# Antibody Fv substitutions against an XRE-family transcriptional regulator

The target is a transcriptional regulator with an XRE-family HTH domain.

Target sequence (residues named without a prefix): MYIIKPRLGAILKEKGWTQTALADKANVPQSAISRFDKNEQHKDVHLFAISRALGLTIEELFIIEEIDAEE

Starting Fv (heavy chain H: and light chain L:, each numbered sequentially): VH: QVQLVQSGAEVKKPGASVKVSCKASGYTFTNSYINWMRQAPGQGLEWMGWINASDGETTYADKFQGRVTFTLDTSISTAYMELSRLRSDDTAVYYCARQSLYSNSKGFRYWGQGTLVTVSS VL: DVVMTQSPLSLPVTLGQPASISCRSSQSVVSKNLYTYLHWYLQKPGQSPQLLIYLVSYRDSGVPDRFSGSGSGTDFTLKISRVEAEDVGVYYCMQNLGGRATFGQGTKLEIK

Backbone model:
Amino acid sequence: MYIIKPRLGAILKEKGWTQTALADKANVPQSAISRFDKNEQHKDVHLFAISRALGLTIEELFIIEEIDAEE
Amino acid sequence: QVQLVQSGAEVKKPGASVKVSCKASGYTFTNSYINWMRQAPGQGLEWMGWINASDGETTYADKFQGRVTFTLDTSISTAYMELSRLRSDDTAVYYCARQSLYSNSKGFRYWGQGTLVTVSS
Amino acid sequence: DVVMTQSPLSLPVTLGQPASISCRSSQSVVSKNLYTYLHWYLQKPGQSPQLLIYLVSYRDSGVPDRFSGSGSGTDFTLKISRVEAEDVGVYYCMQNLGGRATFGQGTKLEIK
Repeated sequence: MYIIKPRLGAILKEKGWTQTALADKANVPQSAISRFDKNEQHKDVHLFAISRALGLTIEELFIIEEIDAEE
Repeated sequence: QVQLVQSGAEVKKPGASVKVSCKASGYTFTNSYINWMRQAPGQGLEWMGWINASDGETTYADKFQGRVTFTLDTSISTAYMELSRLRSDDTAVYYCARQSLYSNSKGFRYWGQGTLVTVSS
Repeated sequence: DVVMTQSPLSLPVTLGQPASISCRSSQSVVSKNLYTYLHWYLQKPGQSPQLLIYLVSYRDSGVPDRFSGSGSGTDFTLKISRVEAEDVGVYYCMQNLGGRATFGQGTKLEIK
């Protein structure tokens, strides 16, 4: 079983970028950036634009945790 | 439930070898690294290396290179750590811990209960 | 090898008061893909270590929210907002950038 956690805030902190700077470079609404880590659904076009603006893959916008079910 | 159960305490003389087992249950054994740590009495944790349970690849910390060997028996979901040419300063509790191959966080979430190895003359 | 240095090594704390533990690495533990491979463990008396925080700031399941992690690059901090009796033990930071792990020396938290 996988748990997927968005980590865009952590990426911005490491790069020293503001949310506004990323929104401008990716040409996406700032609300898509500010809510990215809270949302469980993301638009395909936002995922591609954000990852390209950061020089990362789409998968690298996330933390992936394998959780073994207790049964 | 993920569990790592280690073999029992051992008492050894200097110059001997010890082999500690770590039996895994509750997950697919071949989808993980098994990391080995030790902790001398009253001291901190020390990483010894890992074995990739999918392909048997190993990495050893430089301090243990040439004295430690990690092996697997995948038919019983078990990893082994063998430390040779034991000295008194190898007295420690030895731990195994699981690191999932499919997690990108790389934290060690599941640990064995520890195995005390005492080396005395 | 990346050397991990913790401060303080001994931390007596009054119940209900905050605690803070520092961890410094001898070199960056940030990957080229901007994952920061820094984790915190607690070893309670007589127990195996348990994961508290992974990737600097993400609490493992079941870890109370009074624990928080922060930092970047080479300087990291674990904070406990209000220390409880069950928090007694030795805290370790660990890095494993590149697959080769190193631990800090440990910080022994005690109730005074």

All structures and binding outcomes here are computed predictions, and none comes from an assay.

1. The first variant makes H:Y102→N and H:R109→K. The tyrosine lies against the target's Y2 and E66, and the arginine forms a salt bridge with E65. The modelled interaction gets stronger, and both substitutions are carried forward. H:N102 keeps both contacts and adds a hydrogen bond to E66, while H:K109 has no lasting contact. The new bond may outweigh the lost bridge, but neither substitution is tested alone.

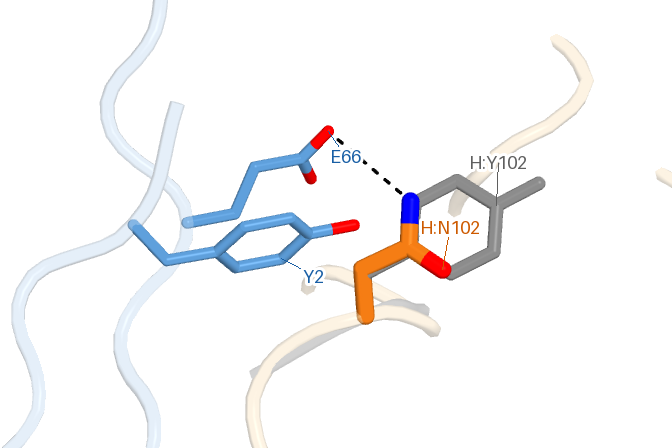
H:Y102→N beside Y2 and E66, with the old side chain gray, the new one orange and target residues blue. The close-ups each come from a single predicted structure, whose polar contacts are dashed; the text follows the consensus of the predictions, so the two can differ.

2. This variant combines H:R98→K, L:V30→A, L:Y35→P and L:Y54→H. H:R98 pairs with E66 and D68, L:V30 touches E14, and L:Y54 hydrogen-bonds to K5 and rests on E65. L:Y35, in CDR-L1, packs against R7 and E60 and hydrogen-bonds to the backbone of E60 and F62. The set is computed to be highly unfavorable and is dropped. The Fv cannot be placed reliably, so its new contacts are unknown; disturbing four contact residues together may remove too much support.

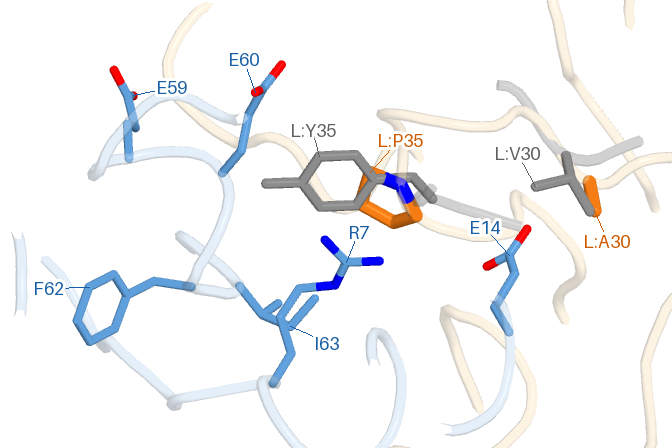
L:Y35→P and L:V30→A near R7, E14, E60 and F62.

3. Next come H:N102→R, at the Y2 and E66 contact, and L:Y35→L, at the R7 and E60 contact. The modelled interaction gets weaker, so variant 1 remains the best design so far. The arginine makes a salt bridge with E66, but the leucine touches only R7. Losing the ring's contact with E60 plausibly costs more than the bridge returns.

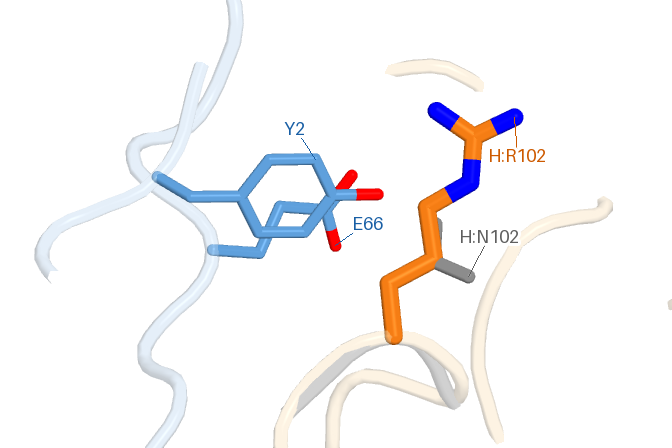
H:N102→R beside Y2 and E66.

4. L:Y35→Q and L:Y58→L replace two rings, one against R7 and E60 and the other, in CDR-L2, against I63. The modelled interaction gets much weaker, and neither is kept. No dependable binding geometry emerges. Flat aromatic surfaces may matter at either site or both.

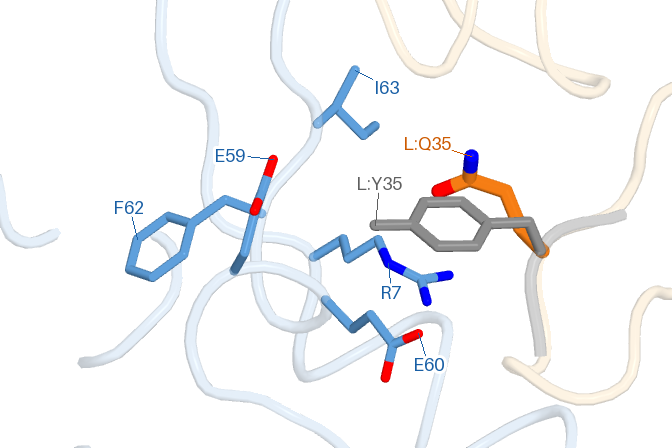
L:Y35→Q near R7, E60, F62 and I63.

5. H:S100→R replaces a serine hydrogen-bonded to E66, and L:Y35→K replaces the ring on R7 and E60. Computed to be strongly unfavorable, the pair is discarded. The complex is too uncertain to assign contacts. Although both sites have acidic neighbors, arginine may be too bulky for the serine's place, and lysine may be repelled by R7.

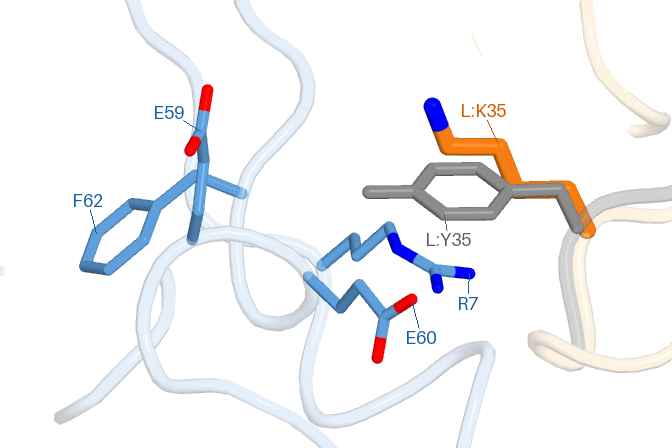
L:Y35→K near R7, E59, E60 and F62.

6. H:N104→Y accompanies L:Y35→W at the R7 and E60 site. H:N104, in CDR-H3, hydrogen-bonds through its side chain to the backbone of F62 and I64, lies against I63 and I64, and shares a main-chain hydrogen bond with I64. The modelled interaction becomes far weaker, and variant 1 stands. No trustworthy pose results. Either larger ring could crowd the target strand around F62.

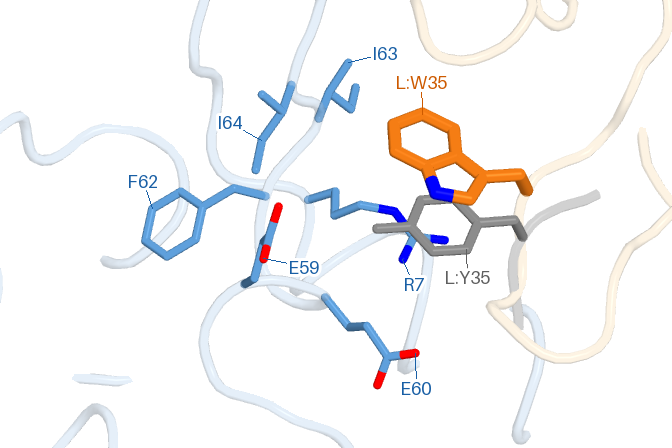
L:Y35→W near R7, E60, F62 and I64.

7. L:Y35→F alone removes the hydroxyl that bonds to the backbone of E60 and F62. The modelled interaction is essentially unchanged, and the substitution is not adopted. Phenylalanine still rests on R7 and E60, suggesting that the ring supplies most of this position's value.

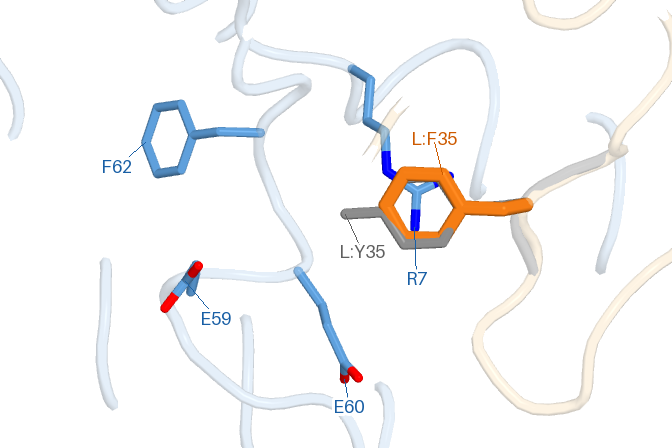
L:Y35→F near R7, E59, E60 and F62.

8. This variant makes H:G26→K, H:N102→K, H:K109→R and L:N33→S. H:G26 grazes D68, H:N102 contacts Y2 and E66, H:K109 has no steady partner, and L:N33 hydrogen-bonds to E60 and, through its backbone, to R7. The combination is computed to be favorable and becomes the best design so far. H:R109 restores the E65 salt bridge, and L:S33 preserves the asparagine's contacts. H:K102 keeps the packing without the E66 hydrogen bond, and H:K26 makes no stable contact. The restored bridge and extra positive charge near the acidic C-terminal stretch may both help, but their shares cannot be separated.

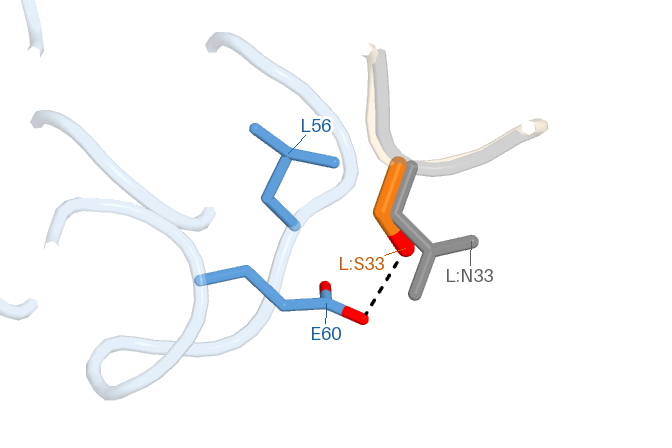
L:N33→S beside L56 and E60.

9. H:S103→E, H:N104→Y, L:V30→Y and L:Y35→W come together. H:S103 touches E65 and bonds to the E66 backbone, H:N104 holds F62 through I64, L:V30 meets E14, and L:Y35 covers R7 and E60. The modelled interaction gets much weaker, and all four are dropped. The Fv's position is unresolved. The possible crowding of variant 6 recurs, and a glutamate beside E65 and E66 probably adds repulsion.

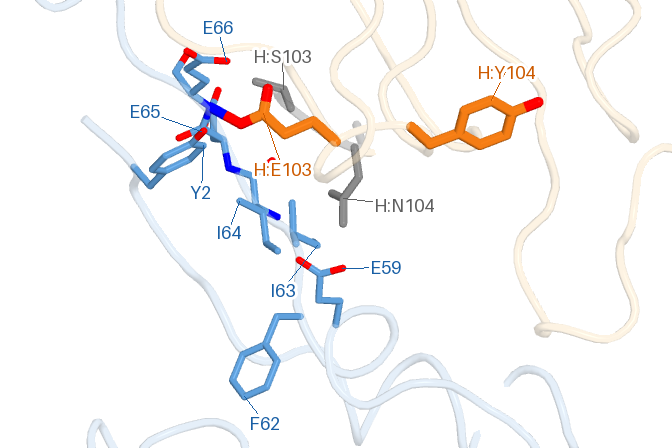
H:N104→Y and H:S103→E along the target strand from F62 to E66.

10. The substitutions are H:S103→Y, L:L34→D, L:Y54→S and L:R59→E. H:S103 contacts E65 and E66, while L:L34 leans on E14 and K15 and bonds to R7 through its backbone. L:Y54 reaches K5 and E65, and L:R59 only brushes K5. The result is computed to be very unfavorable, leaving variant 8 in place. With no reliable structure, the cause is uncertain. Aspartate near E14 may be repelled, and serine is probably too short to reach K5.

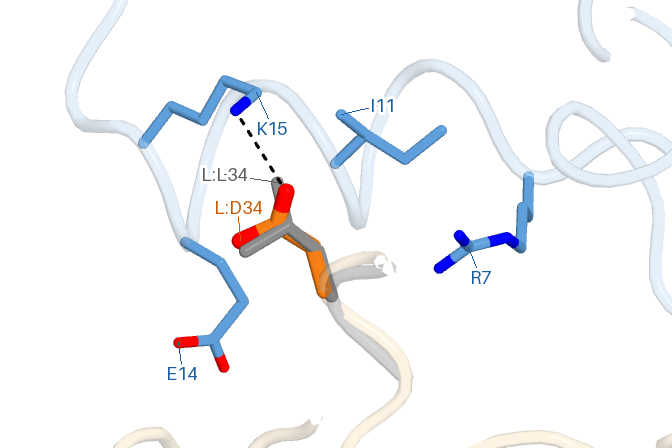
L:L34→D near R7, I11, E14 and K15.

11. H:S100→D and L:Y35→F each remove a hydroxyl, one bonded to E66 and the other to the backbone of E60 and F62. The modelled interaction stays about level, so variant 8 is retained. H:D100 sits near the like charge of E65, and H:R98 loses its bridge to E66. L:F35 keeps the ring contacts, H:S103 gains a hydrogen bond to E65, and H:Y27 reaches E71. Gains and losses may roughly cancel.

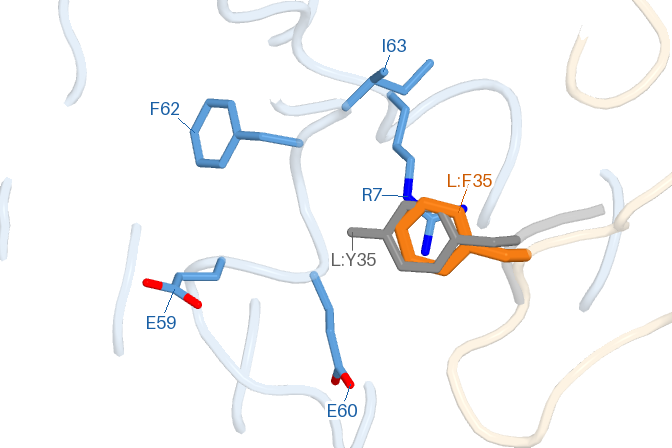
L:Y35→F with R7, E60, F62 and I63.

12. H:N104→F alone replaces the amide that bonds to the backbone of F62 and I64. The modelled interaction weakens sharply, and the asparagine stays. Phenylalanine retains the main-chain bond and packing with I64, but loses both side-chain hydrogen bonds and the I63 contact. A new contact between H:T28 and D68 does not compensate. The strand's exposed backbone appears to need a compact polar partner, which also fits variants 6 and 9.

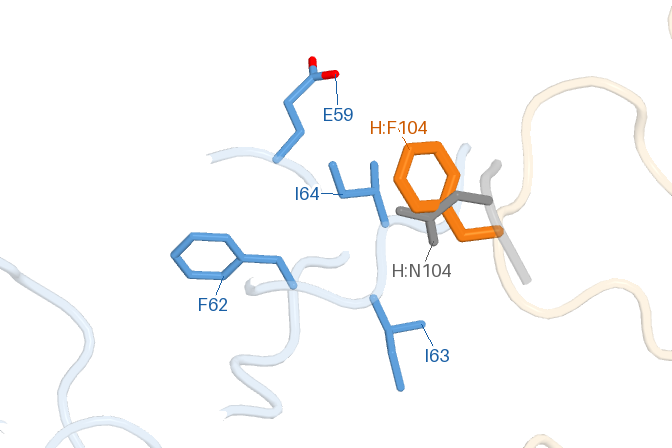
H:N104→F beside E59, F62, I63 and I64.

13. H:K102→R changes the residue on Y2 and E66, and L:Y35→L changes the one on R7 and E60. The pair is computed to be unfavorable and is set aside. As in variant 3, arginine bridges to E66 while leucine reaches only R7. L:V30 also leaves E14, and L:S33 loses its hydrogen bond to E60, suggesting that CDR-L1 seats less well without the ring.

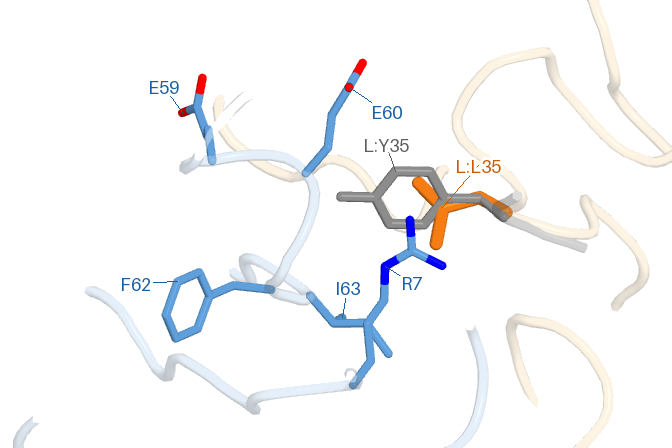
L:Y35→L near R7, E60, F62 and I63.

14. L:Y35→F is now made alone on variant 8, removing the hydroxyl bonded to the E60 and F62 backbone. The modelled interaction gets stronger, making this the best design so far. The ring stays on R7 and E60, and H:Y27 gains a contact with D68. The hydroxyl again looks dispensable, though the local contacts do not explain why its removal helps here and is neutral in variant 7.

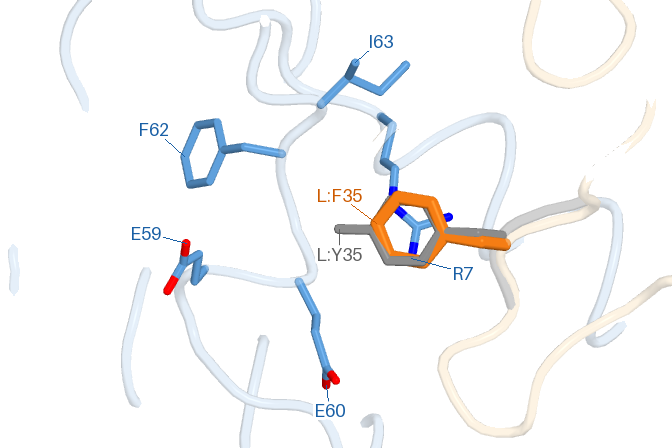
L:Y35→F beside R7, E59, E60 and F62.

15. This variant makes H:K26→G, H:K102→L, L:Y58→W and L:G98→E. H:K26 skims D68, H:K102 lies on Y2 and E66, L:Y58 touches I63, and L:G98 has no regular contact. The modelled interaction gets weaker, and none is kept. Leucine preserves the packing, tryptophan adds K5, and neither H:G26 nor L:E98 engages the target steadily. H:Y27 loses D68. Removing two lysines and adding a glutamate may reduce attraction to this acidic surface, although no single substitution can be blamed.

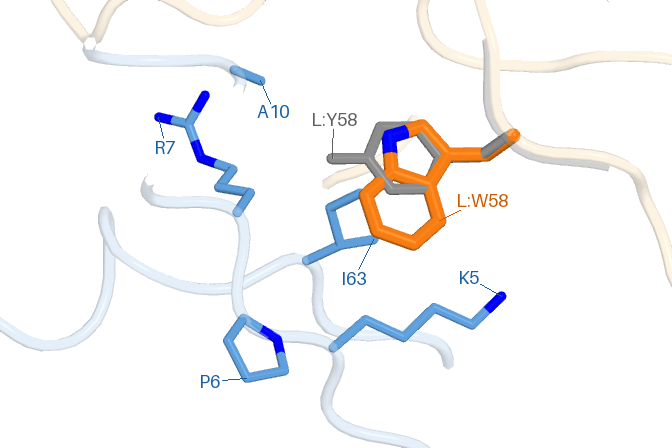
L:Y58→W near K5, R7, A10 and I63.

Variant 14 is the best design overall, with a modelled interaction far stronger than that of the starting Fv. Its net substitutions are H:G26→K, H:Y102→K, L:N33→S and L:Y35→F.

Final Fv: VH: QVQLVQSGAEVKKPGASVKVSCKASKYTFTNSYINWMRQAPGQGLEWMGWINASDGETTYADKFQGRVTFTLDTSISTAYMELSRLRSDDTAVYYCARQSLKSNSKGFRYWGQGTLVTVSS VL: DVVMTQSPLSLPVTLGQPASISCRSSQSVVSKSLFTYLHWYLQKPGQSPQLLIYLVSYRDSGVPDRFSGSGSGTDFTLKISRVEAEDVGVYYCMQNLGGRATFGQGTKLEIK

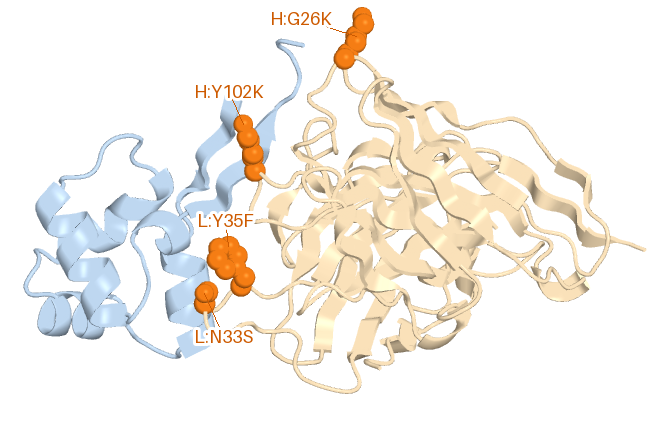
The final complex, with the target pale blue, the binder pale orange and side chains that differ from the start as orange spheres.

The predictions favor a binder that lays CDR-H3 along the target strand from F62 to E66. The clearest preference is for asparagine at H:104, whose amide bonds to the strand's backbone. Around it, H:R98 and H:R109 pair with the acidic E65, E66 and D68, while the small H:S100, H:S103 and H:S105 supply hydrogen bonds. Lysines at H:26 and H:102 suit this acidic region, though they are assessed only in combinations.

On the light chain, the predictions favor a six-membered aromatic ring at L:35 against R7 and E60, with phenylalanine matching or exceeding tyrosine. A small polar residue at L:33 bonds to E60, L:V30 and L:L34 cover the helix at E14 and K15, and L:Y54, L:L55 and L:Y58 meet K5, I63 and E65. The predictions argue most directly against an aromatic residue at H:104. On the less direct evidence of combined substitutions, they also disfavor tryptophan or the tested nonaromatic residues at L:35, and offer no support for adding negative charge.